The binder covers a mostly helical face of the target, with a few strand residues at one edge. Greasy and aromatic side chains sit there among many charged ones, so the surface offers both pockets for packing and partners for salt bridges. The target is a NIPSNAP domain-containing protein from a Chloroflexota bacterium, and the binder is a nanobody. The structures and binding outcomes below were all computed; none was measured.

Target sequence: MITELRRYRIRPGSMESWLAFFAEAARENERHGIRVEYAGVDTETGTFVWLRSFTDEADRVRRKAAFYGSDWWLEREAFAMDHVVEYDVTFLDAAFVSRGGPVEAAPWPASGAPAGSNPDGPPDGWVRSSRATFVRSRSGTEES

Starting nanobody: EVQLVESGGGLVQAGGSLRLSCVASGINSNLKYAAWYRQPPGNERDWVATISDNLIVDADSVKGRFTVSRDNAKNTLYLQMNSLEPEDTATYYCWDEKNFIWGQGTLVTVSS

Numbering is sequential along each chain. In the starting model, the binder's framework held the helices: Y37 bonded to the backbone of the target's A65, W47 packed on R62 and A65, R45 and W102 packed on L74, and W102 also bonded to E77. E44 sat close to D71, a like charge. The CDRs covered the rest. Each round changed the best design so far, called the template.

## Round 1: N54R and F100M

N54, in CDR2, had no steady contact with the target. F100, in CDR3, packed on the target's Y68, W73, M81 and Y87. Upon N54R and F100M together, the complex was predicted to form about as readily, and the template stayed. R54 packed on E57 and made a salt bridge with D93, while M100 kept most of the old packing but lost M81. S52 also lost its bond to R60, so gains and losses may have cancelled.

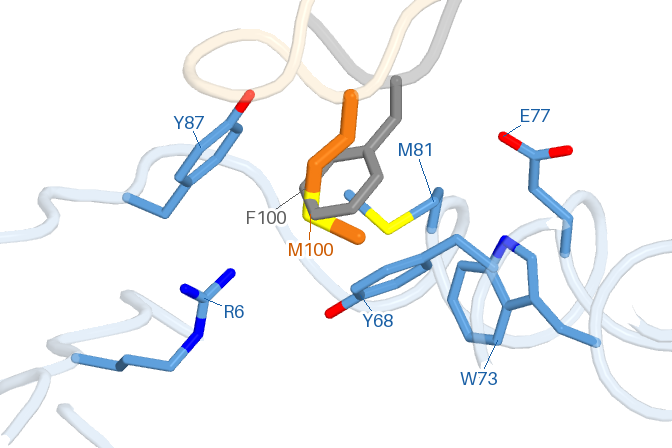
F100M, with the old side chain in gray, the new one in orange and the target's Y68, W73, M81 and Y87 among the residues in blue. Here and below, any dashes link polar atoms that lie close in one sampled model; the text goes by what most predictions agree on, which may be fewer bonds.

## Round 2: S52L, V57I and D58S

All three sat in CDR2. S52 hydrogen-bonded to the target's E57 and R60, V57 packed on V61 and R62, and the backbone of D58 bonded to R62. Put simply, the three changes were predicted to make this binder stick to the target less tightly, and the template stayed. L52 packed on E57 and V61, I57 on A58 and V61, and S58 held nothing steadily. The pose shifted too. Losing polar bonds beside charged residues may have hurt, but the changes can't be separated.

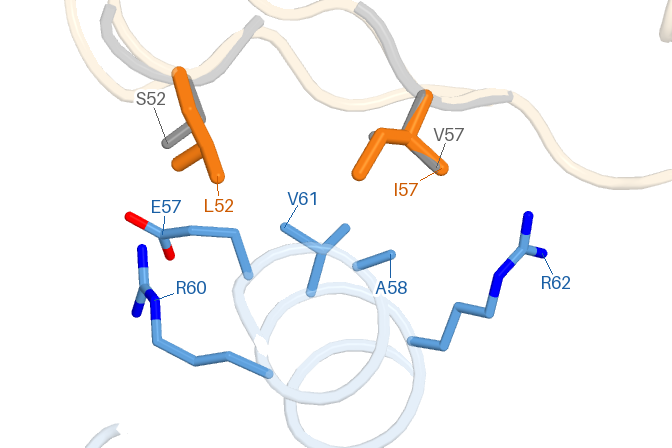
V57I and S52L near the target's E57, A58, R60, V61 and R62, with the old binder laid onto the new pose.

## Round 3: Y33F

Y33, in CDR1, packed on the target's F91. Following Y33F, the complex was predicted to be about equally stable, and the template stayed. F33 still packed on F91. The change removed only a hydroxyl, which had no recorded bond to the target, so the aromatic ring was probably what mattered.

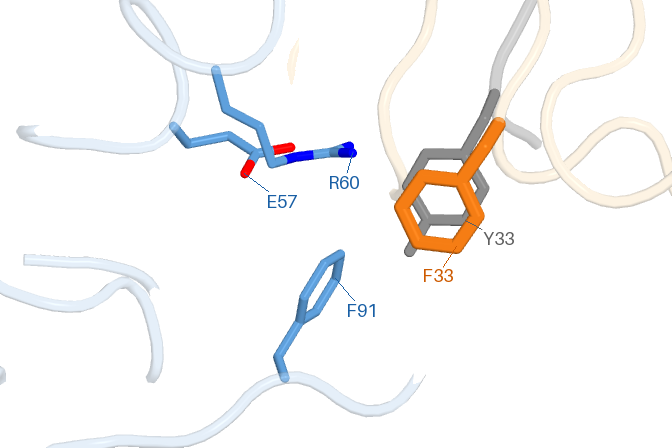
Y33F beside the target's F91, with E57 and R60 nearby.

## Round 4: Y33I and E97F

Y33 packed on F91. E97, in CDR3, made salt bridges with the target's R60 and K64, though it also sat near E4, a like charge. Upon Y33I and E97F, the complex was predicted to form far less readily, and the template stayed. Neither new residue could be placed with confidence, so there were no new contacts to read. The pair gave up an aromatic ring and a negative charge facing two positive ones, and either loss could have contributed.

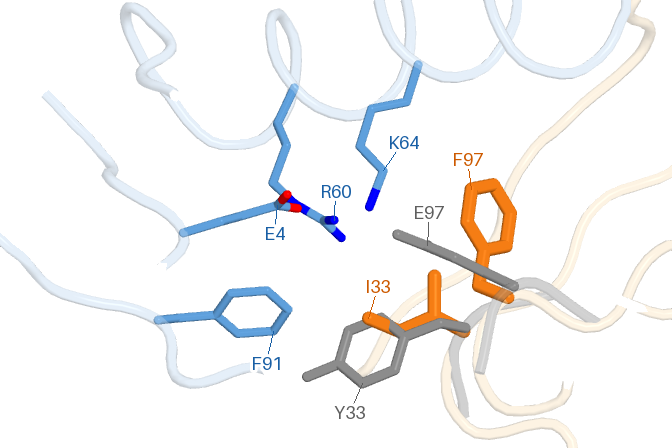
E97F and Y33I near the target's E4, R60, K64 and F91, with the variant laid onto the earlier design's pose.

## Round 5: L55K and K98L

L55, in CDR2, packed on the target's E57 and A58. K98, in CDR3, bonded to Y87 through its backbone. Put simply, L55K and K98L together were predicted to leave this binder sticking to the target about as before, and the template stayed. K55 made only slight contact with E57 and A58. L98 kept the backbone bond and added packing on F91, which may have offset the weaker contact at 55.

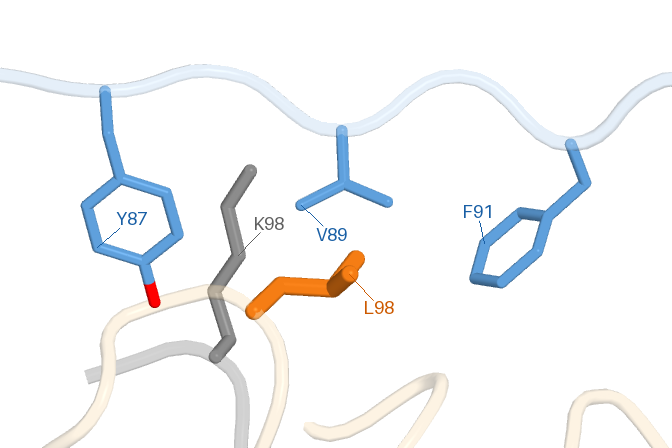
K98L beside the target's Y87, V89 and F91.

## Round 6: V57N and F100I

V57 packed on V61 and R62, and F100 filled the space among Y68, W73, M81 and Y87. Following V57N and F100I, the complex was predicted to be far less stable, and the template stayed. The model gave no trustworthy placement for either residue. N57 put a polar group where a greasy one had packed, a plausible cause, but the effect of I100 can't be told apart from it.

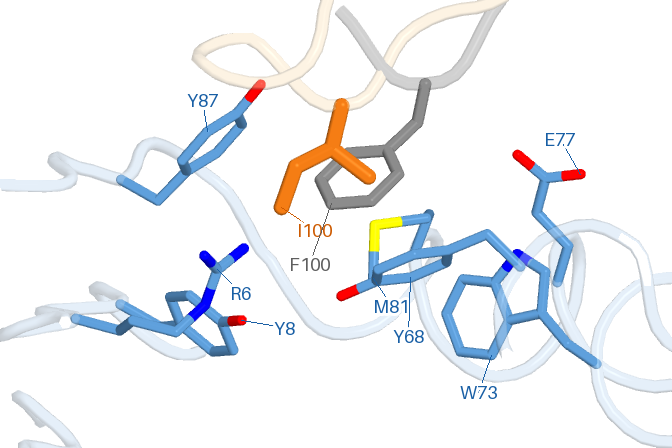
F100I among the target's Y68, W73, M81 and Y87.

## Round 7: T50M

T50, in CDR2, packed on the target's V61. Upon T50M, the complex was predicted to form less readily, and the template stayed. M50 packed on both V61 and A65, so contact had grown rather than shrunk. The contacts don't explain the result; the longer side chain may simply have crowded the site.

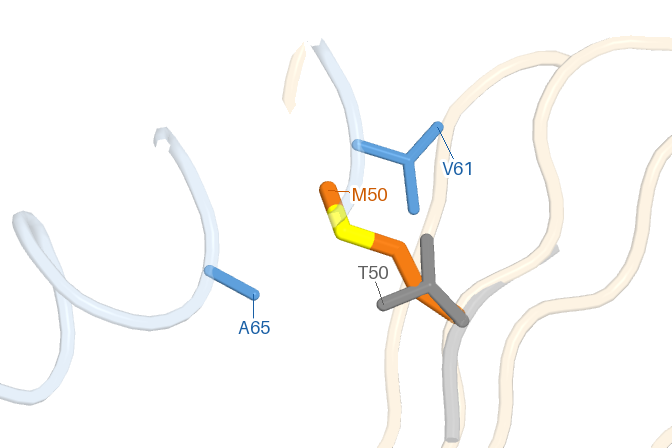
T50M against the target's V61 and A65.

## Round 8: S52N

S52 hydrogen-bonded to E57 and R60. Put simply, S52N was predicted to make this binder stick to the target less tightly, and the template stayed. N52 bonded to the same two residues, so the contacts don't account for the loss.

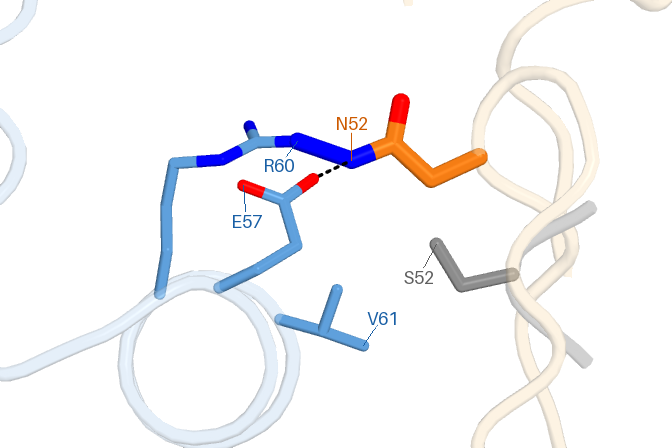
S52N near the target's E57, R60 and V61.

## Round 9: Y33V, V57S and E97S

Y33 packed on F91, V57 on V61 and R62, and E97 held its salt bridges with R60 and K64. Following Y33V, V57S and E97S, the complex was predicted to be far less stable, and the template stayed. None of the new residues had a reliable position. An aromatic ring, a greasy side chain and a negative charge all went at once, so the blame can't be divided.

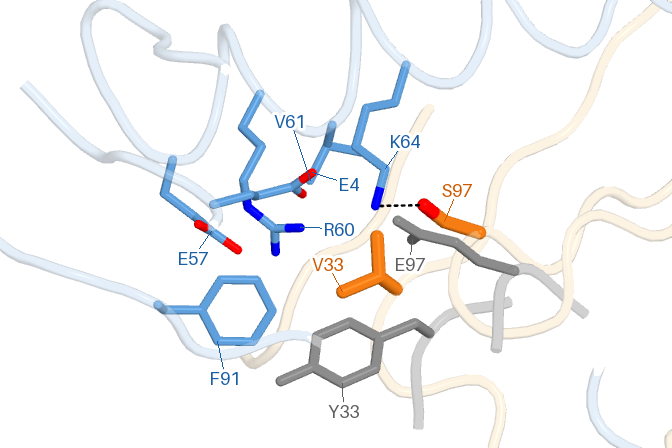
E97S and Y33V near the target's E4, R60, K64 and F91.

## Round 10: T50A, E97V and K98L

T50 packed on V61, E97 paired with R60 and K64, and the backbone of K98 bonded to Y87. Upon T50A, E97V and K98L, the complex was predicted to form less readily, and the template stayed. A50 grazed V61, V97 made faint contact with K64 and Y87, and L98 kept its backbone bond. Valine has no charge to pair with R60 and K64, which probably contributed, though the smaller A50 may have too.

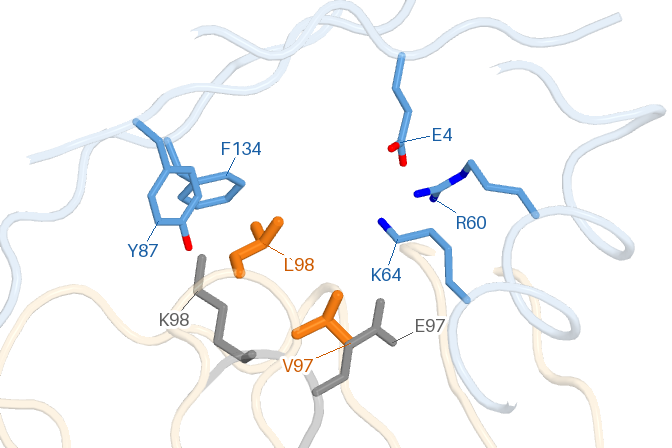
E97V and K98L near the target's E4, R60, K64 and Y87.

## Round 11: W95Y and E97D

W95, in CDR3, packed on the target's Y68, and E97 bridged to R60 and K64. Put simply, W95Y and E97D were predicted to make this binder stick to the target less tightly, and the template stayed. Y95 had no steady contact. D97 kept K64 but lost R60, perhaps because its side chain is shorter. R45 gained a salt bridge with E77, but the backbone bond from K98 to Y87 disappeared, as did some packing by Y37 and F100.

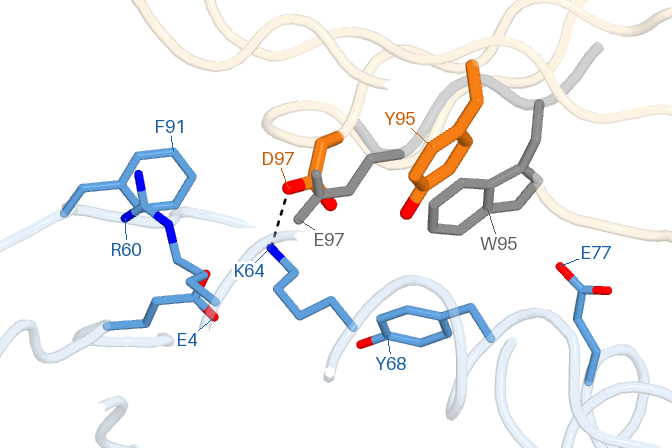
E97D and W95Y near the target's E4, R60, K64 and Y68.

## Round 12: Y33F, S52T and V57L

Y33 packed on F91, S52 bonded to E57 and R60, and V57 packed on V61 and R62. Following Y33F, S52T and V57L, the complex was predicted to be more stable, and this design became the new template. F33 packed on R60 as well as F91. T52 kept its bond to E57 and packed on it, but lost R60. L57 reached A58 while keeping V61 and R62, and the unchanged N54 now bonded to E57. The larger greasy side chain at 57 may have helped, but the round doesn't isolate it.

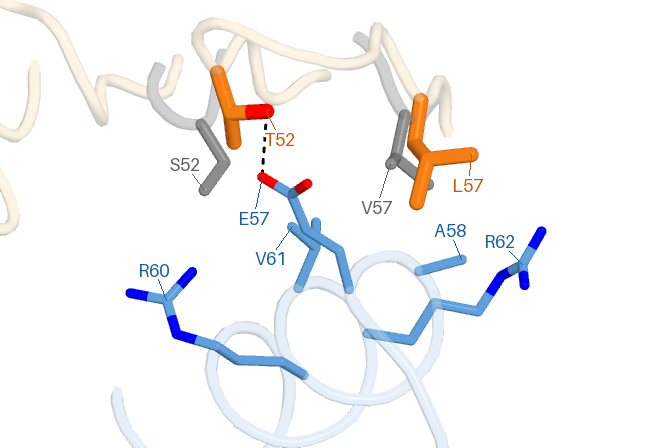
V57L and S52T near the target's E57, A58, R60, V61 and R62.

## Round 13: N54K and F100M

In this template, N54 bonded to E57 and packed on it, while F100 packed on Y68, W73, M81 and Y87. Upon N54K and F100M, the complex was predicted to form more readily, and this design became the template. K54 lost the hydrogen bond but still packed on E57, and M100 kept all of F100's contacts. The binder's D53 now sat near E57, a like charge. A positive charge at 54 beside the negative E57 is a plausible benefit, though the two changes came together.

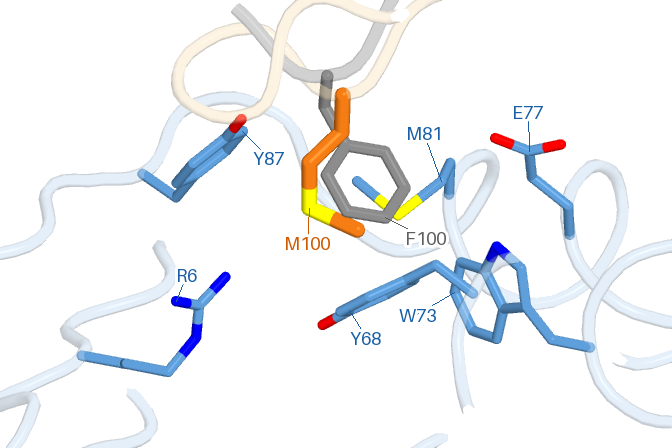
F100M among the target's Y68, W73, M81 and Y87.

## Round 14: L57S

L57 packed on the target's A58 and V61. Put simply, L57S was predicted to make this binder stick to the target far less tightly, and the template stayed. S57 kept only a slight touch on V61. Serine is small and polar, so it probably couldn't replace leucine's greasy packing.

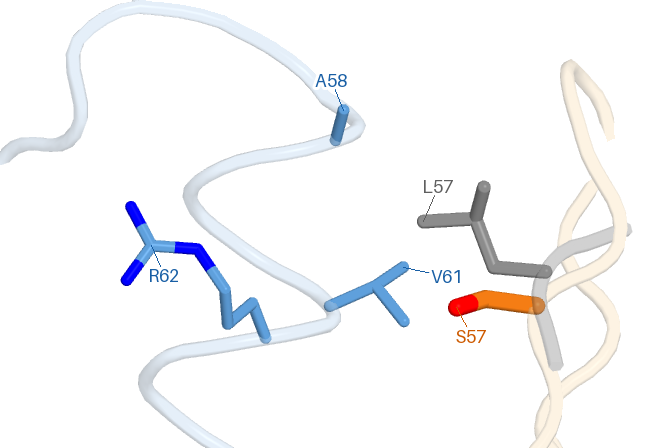
L57S beside the target's A58, V61 and R62.

## Round 15: K98Q

K98 bonded to Y87 through its backbone and to the backbone of V89 through its side chain. Following K98Q, the complex was predicted to be more stable, and this design became the template. Q98 kept the backbone bond to Y87 but lost the one to V89. The contacts don't explain the gain.

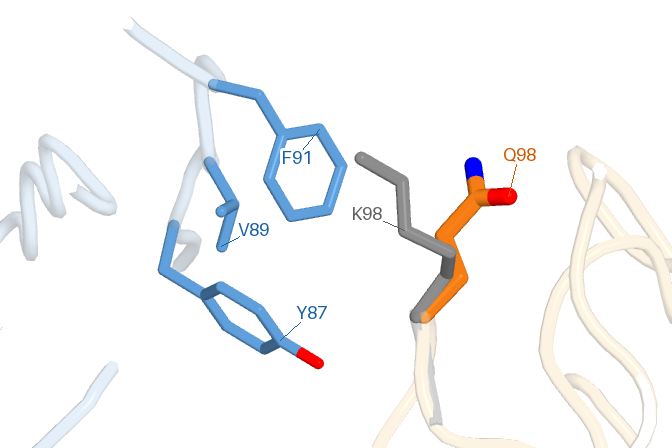
K98Q near the target's Y87, V89 and F91.

## Round 16: L55R and L57N

L55 packed on E57 and A58, and L57 on A58, V61 and R62. Upon L55R and L57N, the complex was predicted to form far less readily, and the template stayed. The model was unsure where either residue went. Two greasy side chains had been swapped for polar ones, which probably cost packing along this helix.

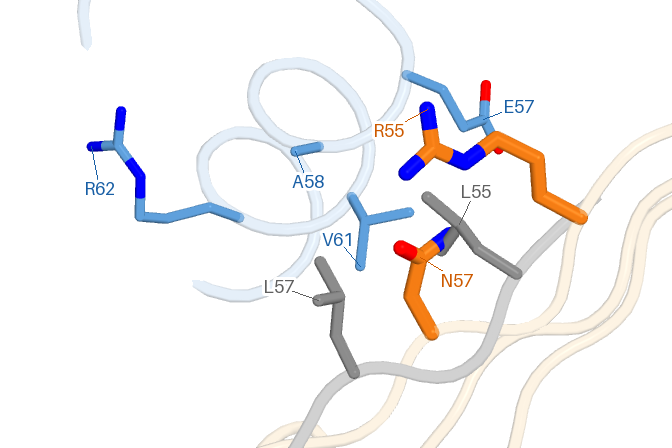
L55R and L57N near the target's E57, A58, V61 and R62.

## Round 17: L57T

L57 packed on A58, V61 and R62. Put simply, L57T was predicted to make this binder stick to the target far less tightly, and the template stayed. T57 kept V61 but lost A58 and R62, and M100 lost M81. Threonine is smaller and more polar than leucine, which fits the lost packing.

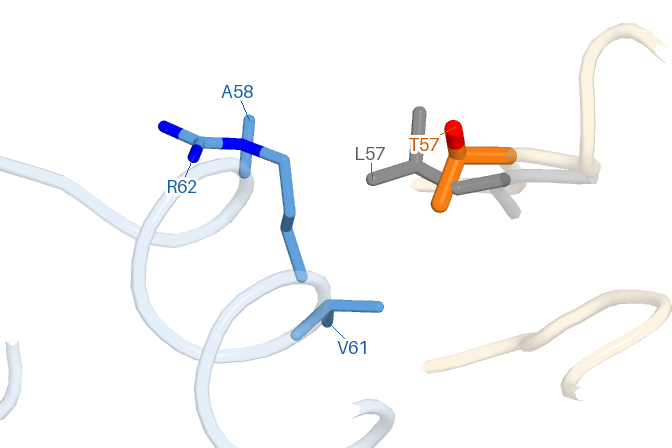
L57T beside the target's A58, V61 and R62.

## Round 18: L55F

L55 packed on E57 and A58. Following L55F, the complex was predicted to be far less stable, and the template stayed. F55 still packed on both residues, but the pose shifted, and T52 lost its bond and packing on E57. The bulkier ring may have pushed the loop out of place.

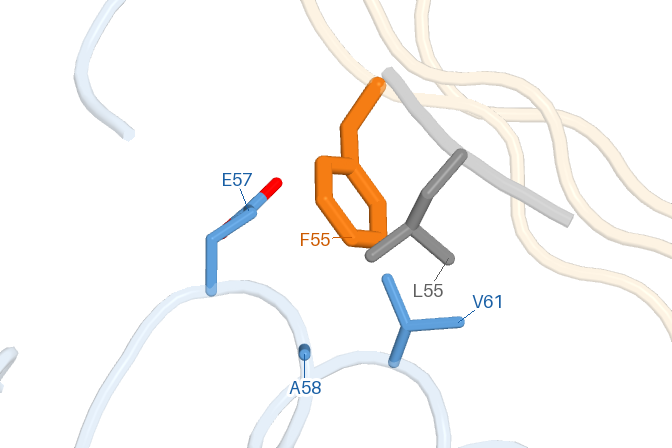
L55F near the target's E57, A58 and V61.

## The best design

The best design was the template set in round 15. It carried Y33F, S52T, N54K, V57L, K98Q and F100M, and was predicted to bind far more strongly than the starting nanobody.

Final nanobody: EVQLVESGGGLVQAGGSLRLSCVASGINSNLKFAAWYRQPPGNERDWVATITDKLILDADSVKGRFTVSRDNAKNTLYLQMNSLEPEDTATYYCWDEQNMIWGQGTLVTVSS

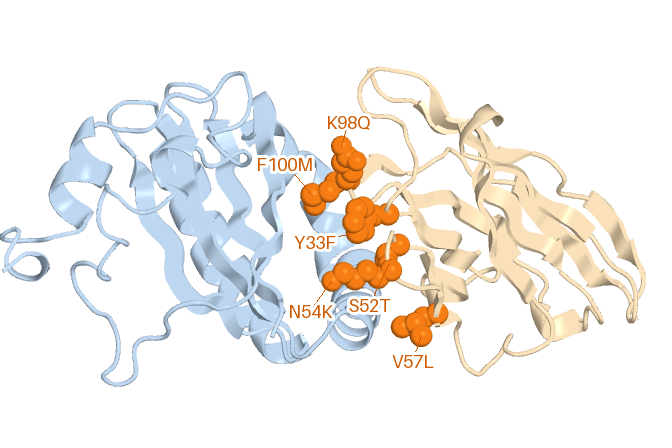
The whole final complex, with the target in pale blue, the binder in pale orange and the side chains that differ from the start as orange spheres.

## What this target wants from a binder

The predictions favor a greasy side chain at 57, facing the target's A58, V61 and R62. Leucine sat in the best design, and serine and threonine each failed badly there on their own. Asparagine appeared only in pairs that did badly.

At 55, they favor leucine over phenylalanine, which disturbed the pose. Lysine was tolerated alongside K98L, while arginine was tried only with L57N, so charge at 55 remains an open question.

At 97, they favor glutamate, whose negative charge faces R60 and K64. Every replacement did worse, but always alongside other changes. At 33, an aromatic ring against F91 looks right: phenylalanine matched tyrosine, while the rounds with isoleucine or valine did badly in mixed company.

Position 100 accepts phenylalanine or methionine in the space lined by Y68, W73, M81 and Y87. Position 95 probably wants tryptophan on Y68, though its one replacement came with E97D.

Near E57, threonine at 52 and lysine at 54 belong to the best design, but neither was isolated. Asparagine at 52 was worse on its own. At 50, threonine is the safer choice, since methionine was worse despite more contact. At 98, the backbone bond to Y87 survived changes to leucine and glutamine, and glutamine was favored.

The framework contacts from Y37, E44, R45, W47 and W102 were never changed, so their worth is untested. The main things to avoid are polar side chains at 57, extra bulk at 50 or 55, and giving up the negative charge at 97.